Substitutions in a nanobody against a Rickettsiales protein

A tyrosine, set between an asparagine and a leucine on a β-strand, is the landmark of the surface examined here. It belongs to the target, a gamma-butyrobetaine hydroxylase-like N-terminal domain-containing protein from a Rickettsiales bacterium. Nothing is measured experimentally: all structures and binding effects are computational predictions.

Target sequence: MKTPIPKRIKLVKDKDKVLFEYDNGNYLVLSSTYLRFKSPSAENKFNKNKDESFFSKVKLVKIEKVGNYAIKLVFDDNHSTGIYSWAYITQIGQEYQKTLNP

Starting nanobody: QVQLQESGGGLVQAGGSLRLSCAASGRTLRSMTMGWFRQAPGKEREFVAAVLWAQDFTYYADSVKGRFTISRDNAKNTVFLQMNSLKPEDTAVYYCAGNDILIISTRSEKWDYWGKGTQVTVSS

Backbone model:
Amino acid sequence: MKTPIPKRIKLVKDKDKVLFEYDNGNYLVLSSTYLRFKSPSAENKFNKNKDESFFSKVKLVKIEKVGNYAIKLVFDDNHSTGIYSWAYITQIGQEYQKTLNP
Amino acid sequence: QVQLQESGGGLVQAGGSLRLSCAASGRTLRSMTMGWFRQAPGKEREFVAAVLWAQDFTYYADSVKGRFTISRDNAKNTVFLQMNSLKPEDTAVYYCAGNDILIISTRSEKWDYWGKGTQVTVSS
Repeated sequence: MKTPIPKRIKLVKDKDKVLFEYDNGNYLVLSSTYLRFKSPSAENKFNKNKDESFFSKVKLVKIEKVGNYAIKLVFDDNHSTGIYSWAYITQIGQEYQKTLNP
Repeated sequence: QVQLQESGGGLVQAGGSLRLSCAASGRTLRSMTMGWFRQAPGKEREFVAAVLWAQDFTYYADSVKGRFTISRDNAKNTVFLQMNSLKPEDTAVYYCAGNDILIISTRSEKWDYWGKGTQVTVSS
């Protein structure tokens, strides 16, 4: 089964969410706070004791495409080193669902 | 499980307004996506609008954008569809729908829970 690839990625007007549109008619929405918390950068890998609320005021500045397989998210706290592959976006979306459905 | 009950349908003249309600009961709704579909005679069920509870995010079909507003009352586990500037082509049975995943889908087969529908008829 192939990892779904977004056909469109949009920074929402208030810059606090990213909308991922897929060919199958599905739309995944992830908050800037959650995306920042889940950033796959080396910095975030060493910060296992932080929680999502630490980033509660963080918004997105821009979204940059990385090849055909990922995006880079630039945040207003000067964090820009996270590369989010399509598979990783799917994974953290599923993880987010589990946090709301204990 | 989750039970959905629509109300507020009826007959209205073109240009008029109606407000549909969908009361949800059952398990915890914080993790649900809620939405509205409609089915006109002889047509397939089509997506109208959805809200993600946890993200407070709304999404609309192009055909209703600017005229319809989806909203919610978390204390009453109720989702609303305010329909303004109604047109005869809005005539349909309107269905409340829900699912347990935080993905908005325009495909009706991706939704797990359905109400029985409420008729909206817009006369010219």

Residues are numbered sequentially along each chain, not by an antibody scheme. Substitutions always belong to the binder, and each trial is compared with the baseline, the best design so far. The first baseline is the starting nanobody, which cannot be placed reliably on the target.

Trial 1 combines F57S+I101M, in CDR2 and CDR3, where neither original residue has assignable contacts. The predicted outcome for engagement of the target is a loss. The variant also lacks a dependable placement, so contacts offer no explanation.

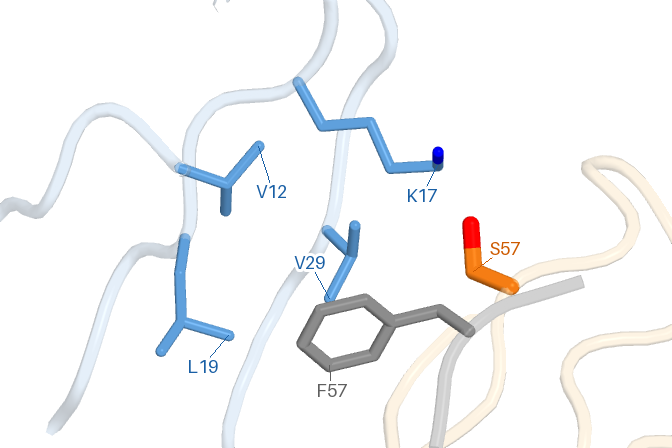
F57S near target V12, K17, L19 and V29, with the old side chain gray, the new one orange and target residues blue. These views use one predicted model apiece and draw its polar contacts as dashes; the discussion ignores those that don't recur across predictions.

Trial 2 makes A54S, adding a hydroxyl to a CDR2 alanine with no established partner. Incorporating it is predicted to reduce affinity. The binding geometry stays uncertain, as does the cause.

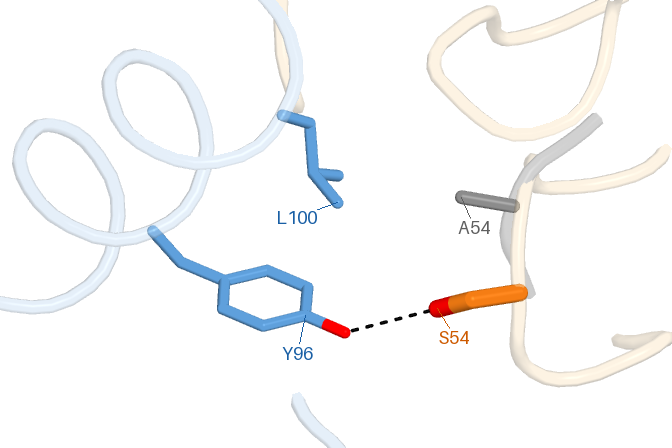
A54S near target Y96 and L100.

Trial 3 pairs A54V with I104L in CDR3, again without known contacts. Predicted recognition of the target is poorer than in the baseline. Neither the larger valine nor the differently branched leucine yields an interpretable complex.

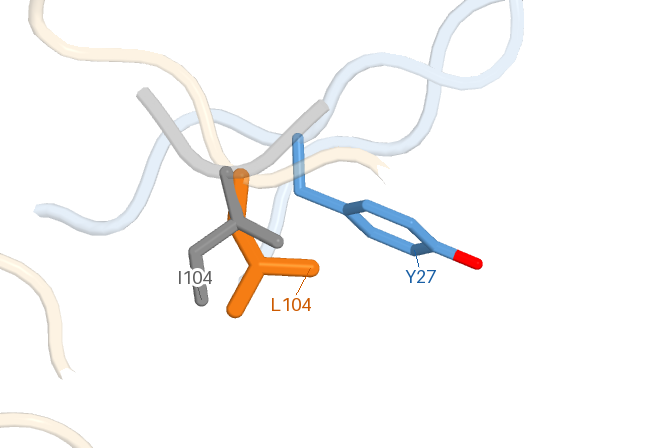
I104L near target Y27.

Trial 4 makes Q55L, replacing a polar CDR2 residue whose partners are unresolved. For predicted binding, it is beneficial and becomes the baseline. A credible complex emerges, with L55 against target V29 and Y96 and its backbone hydrogen-bonded to target K17. Leucine probably suits this largely nonpolar patch because it can be buried without stranding a polar group.

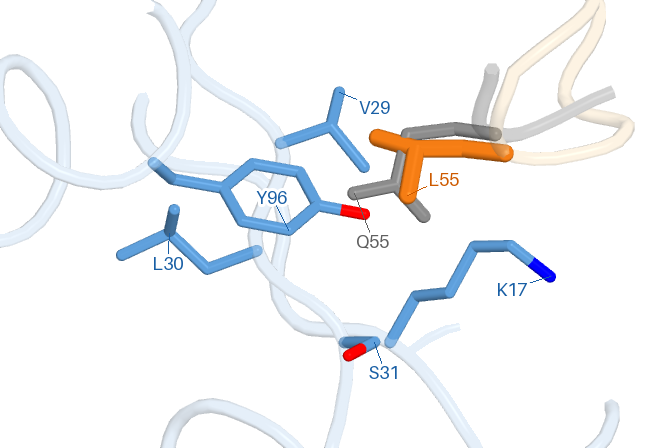
Q55L with target K17, V29, L30, S31 and Y96.

Trial 5 combines S31T+D100E. Binder S31, in CDR1, grazes target N101, while D100, in CDR3, grazes target Q97 and N101. The variant is probably a better binder by prediction, and both substitutions are kept. T31 has no persistent contact, but E100 makes a backbone hydrogen bond to target Q97, and binder W53 meets target L100. Binder I101 loses its packing with target Q97, and R107 its bond to the target N24 backbone. A shift of the loops may be responsible, with neither substitution separable.

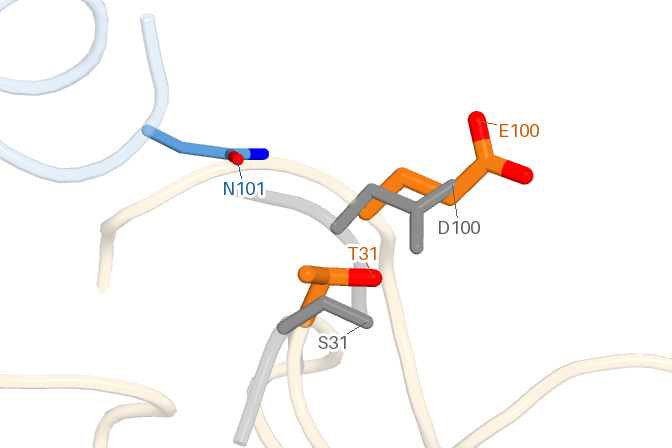
S31T+D100E with target N101.

Trial 6 revisits A54S, now that the alanine lightly touches target L100. The modelled complex binds less tightly than the baseline. Serine touches just as lightly, while binder T31 and L102 replace W53 against target L100. A hydroxyl may be unwelcome beside leucine, though the contacts leave this unsettled.

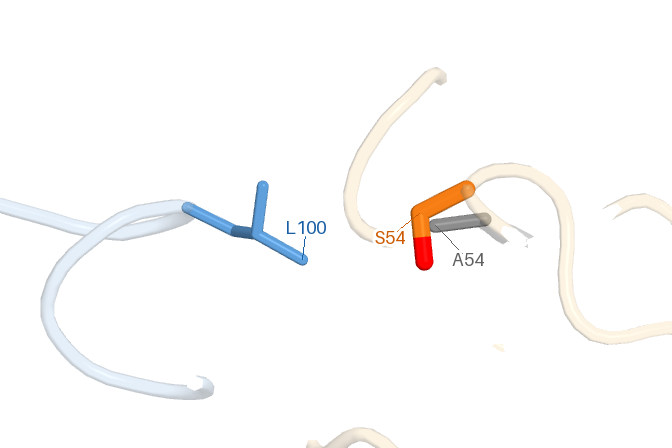
A54S with target L100.

Trial 7 makes Y59F in CDR2, where the tyrosine lies against target L19 and Y27 and hydrogen-bonds to the latter. The predicted outcome is essentially no change, and Y59 stays. Phenylalanine keeps only the packing with target Y27. Elsewhere, binder L55 gains target L30 and L102 loses its packing with target Q97. The hydroxyl appears dispensable while the ring remains.

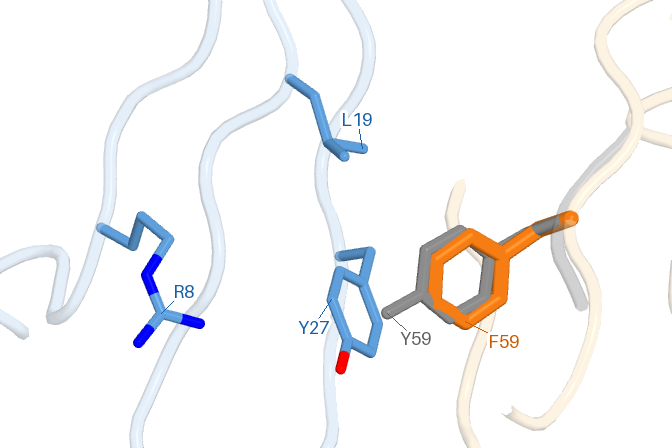
Y59F with target R8, L19 and Y27.

Trial 8 combines W53F+L55E in CDR2. W53 rests against target Q97, L100 and N101, and L55 against target V29 and Y96. Incorporating the pair is expected to reduce affinity. F53 has no lasting contact, although binder L102 reaches target L100. E55 keeps both partners, adds target K17 and hydrogen-bonds to target Y96. The lost tryptophan surface or a charge in a nonpolar patch could outweigh these additions.

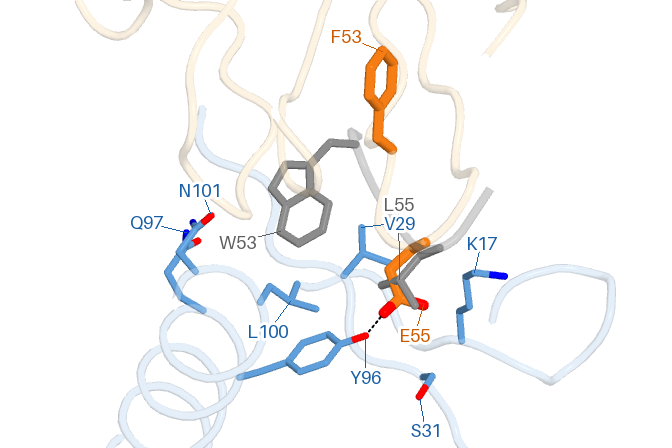
W53F+L55E with target K17, V29, Y96, Q97 and L100.

Trial 9 makes D56T+R107K. D56, in CDR2, has no stable partner, and R107, in CDR3, lies against target N24. Predicted recognition is poorer than in the baseline. T56 is equally unengaged and K107 retains that contact, while binder L102 replaces W53 at target L100. These small differences do not explain the result.

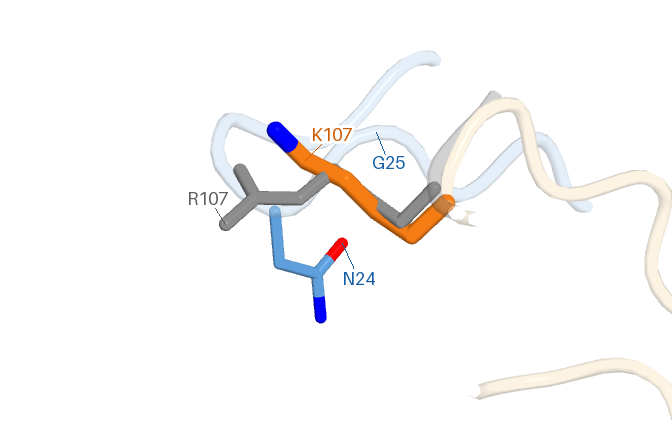
R107K with target N24 and G25.

Trial 10 makes S105G, removing the side chain of a CDR3 serine that hydrogen-bonds to target N26. For predicted binding, it is strongly detrimental. The nanobody can no longer be placed reliably. Glycine probably both forfeits the bond and loosens the loop.

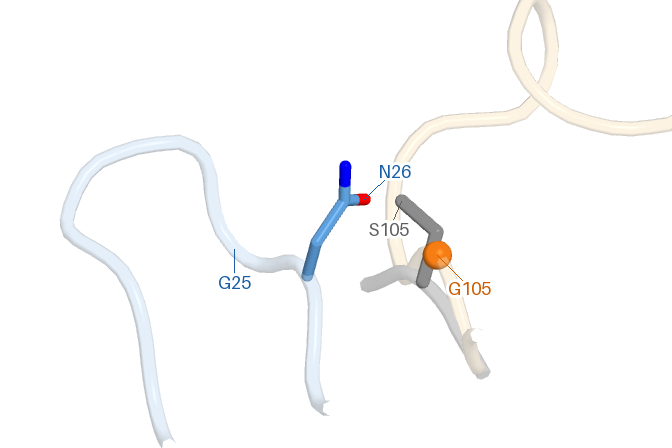
S105G with target G25 and N26.

Trial 11 combines M32L+I101S. M32, in CDR1, has no consistent contact, and I101 only brushes target Q97. The variant is predicted to be a much better binder and becomes the baseline. L32 settles against target L100 and N101, S101 still brushes target Q97, and binder I103 gains target L28. Binder L52 and W53 lose their packing with target V29 and L100, respectively, and E100 loses its backbone bond. Leucine may supply a better nonpolar fit against the target helix, and serine may suit its polar neighbor, but their shares are unknown.

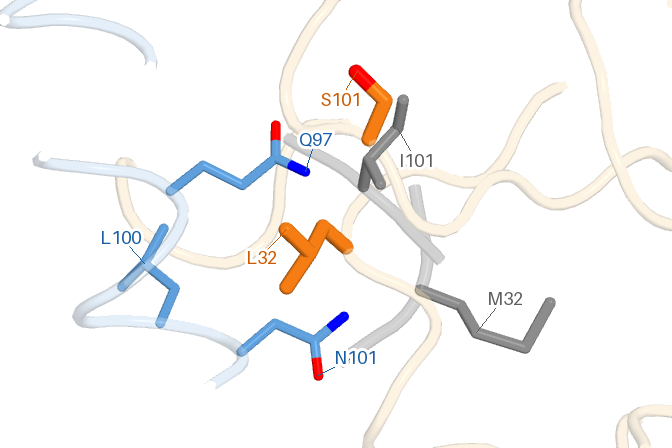
M32L+I101S with target Q97, L100 and N101.

Trial 12 makes R30K+I103V. R30, in CDR1, skims target N101, while I103, in CDR3, covers target N26 and L28. The modelled complex binds less tightly than the baseline. K30 makes no regular contact, and V103 keeps only target N26, leaving target L28 to binder L102. Valine may be too short, although the lysine could also contribute.

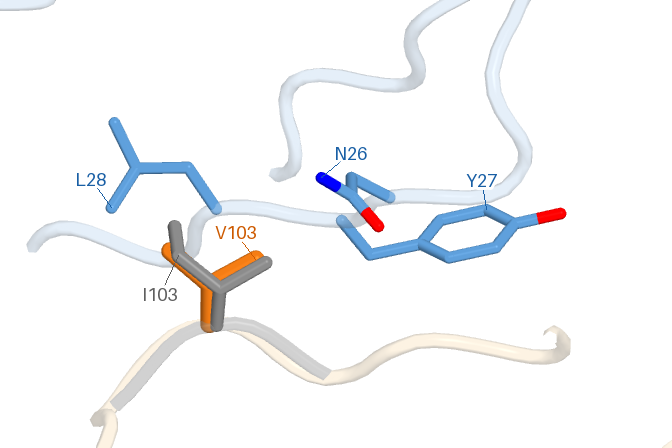
I103V with target N26, Y27 and L28.

Trial 13 combines L52D in CDR2 with S101R. The old residues make marginal contact with target V29 and Q97, respectively. The predicted outcome is a large loss. No trustworthy complex remains. A carboxylate beside valine or a bulky arginine at the helix could each be disruptive.

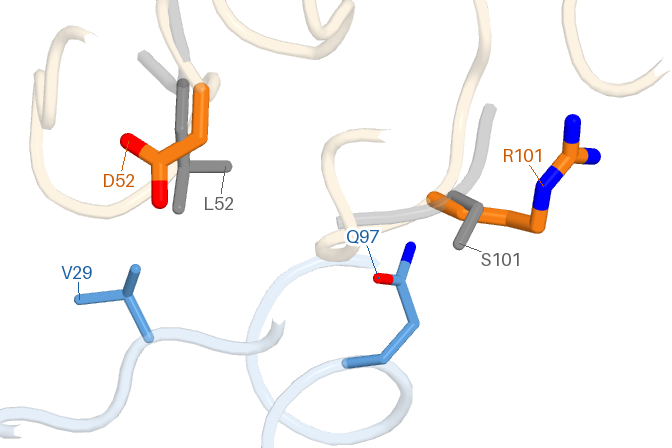
L52D+S101R near target V29 and Q97.

Trial 14 makes R30K+I103M, again altering the binder residues that skim target N101 and cover target N26 and L28. Incorporating them is predicted to reduce affinity. K30 still skims its partner, and M103 keeps both contacts while adding target Y27. Wider reach is evidently not enough. Isoleucine's shape may fit better than either replacement, but R30K is common to both trials and could account for both results.

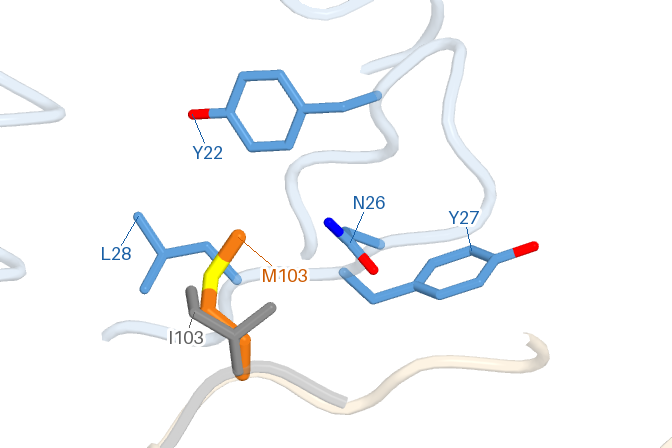
I103M with target Y22, N26, Y27 and L28.

Trial 15 combines R30P+L52F, at residues that lightly touch target N101 and V29, respectively. Predicted recognition is far poorer than in the baseline. P30 has no steady partner, whereas F52 reaches target Y96 and L100. Binder E100 regains its backbone bond to target Q97, and L102 meets target L28. These gains do not explain the decline; proline may distort CDR1, or the ring may crowd the interface.

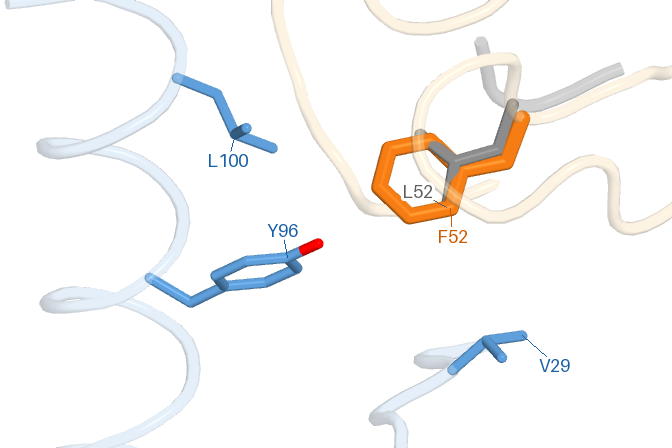
L52F with target V29, Y96 and L100.

Trial 16 makes L102N in CDR3. The leucine lies against target Y96 and Q97, with a backbone hydrogen bond to the latter. For predicted binding, the substitution is strongly detrimental. Asparagine contacts target Q97 and L100 but lacks that bond. Binder L32 loses target L100, while L52 regains target V29. A polar amide is probably ill suited to these hydrophobic surroundings.

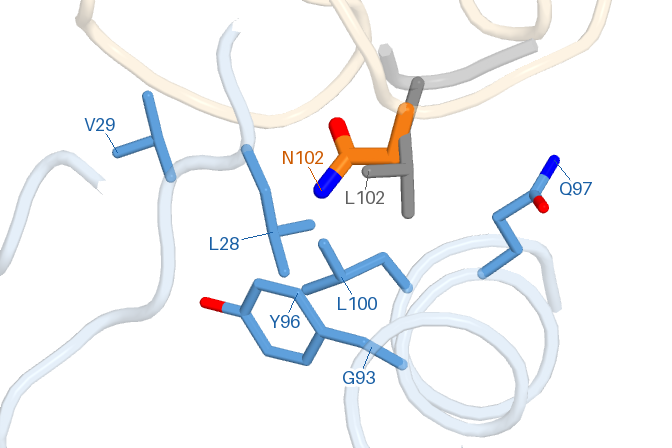
L102N with target L28, Y96, Q97 and L100.

Trial 17 makes L102I, replacing the same leucine against target Y96 and Q97. The variant is probably a better binder in the model and becomes the baseline. Isoleucine preserves the packing and backbone bond with target Q97 while exchanging target Y96 for L28. Its branching seems to fit better between strand and helix, with nonpolar character intact.

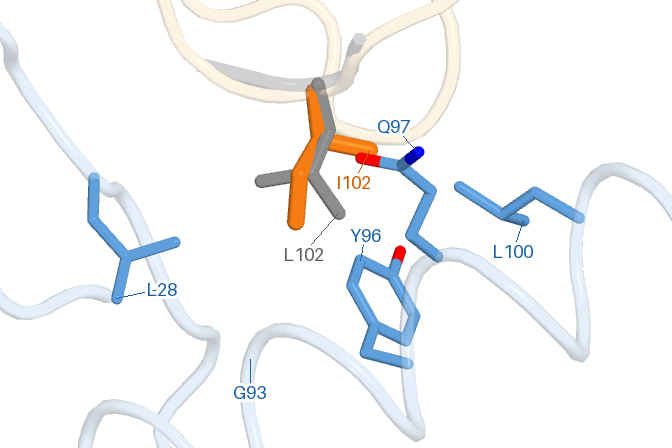
L102I with target L28, G93, Y96 and Q97.

Trial 18 makes L55Q+S101I, restoring the original residues at both positions. L55 sits against target K17, V29 and L30, and S101 now hydrogen-bonds to target Q97. The modelled complex binds far less tightly than the baseline. Reliable placement is lost, consistent with the value of L55 in trial 4, although the missing serine hydroxyl may also matter.

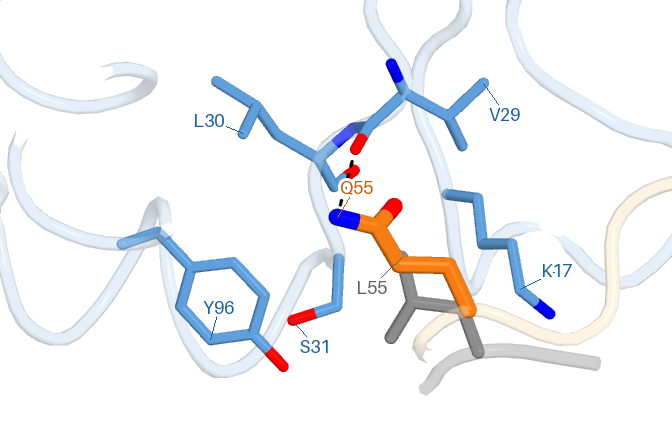
L55Q near target K17, V29, L30 and Y96.

The best design overall is that of trial 17, carrying S31T+M32L+Q55L+D100E+I101S+L102I. It has a confidently modelled interface and is predicted to bind far better than the starting nanobody.

Final nanobody: QVQLQESGGGLVQAGGSLRLSCAASGRTLRTLTMGWFRQAPGKEREFVAAVLWALDFTYYADSVKGRFTISRDNAKNTVFLQMNSLKPEDTAVYYCAGNESIIISTRSEKWDYWGKGTQVTVSS

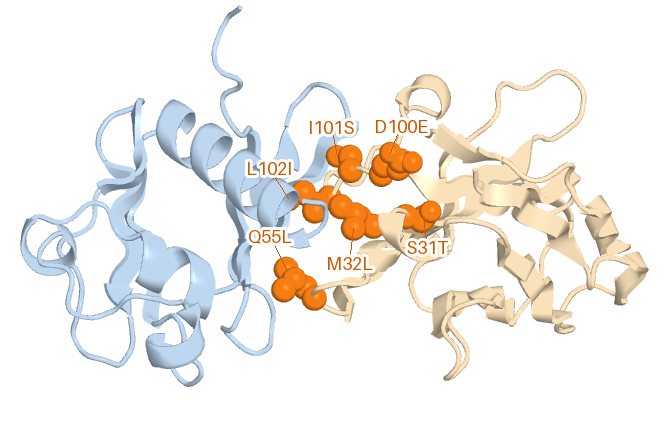
The final complex, with the target pale blue, the binder pale orange and side chains that differ from the start as orange spheres.

The predictions favor a binder that covers the target's nonpolar strand and helix surfaces while hydrogen-bonding along their edges. In CDR2, L55 and F57 cover the region around target K17 and V29, and an aromatic ring at binder position 59 meets target Y27, apparently with or without a hydroxyl. Binder L32 and the small A54 lie against target L100. In CDR3, branched hydrophobic I102 and I103 meet target L28, while I104 and T106 pair through their backbones with target Y27 and G25. Small hydroxyl side chains, S101 and S105, bond to target Q97 and N26.

The clearest preferences, from single substitutions, are leucine at binder position 55, isoleucine at 102 and serine at 105. The predictions disfavor polar replacements at 54, 55 and 102, and glycine at 105. Less certainly, since these come in pairs, they discourage charge or bulk at 52 and 101 and replacement of R30 or I103. Additional contacts alone do not ensure better predicted binding.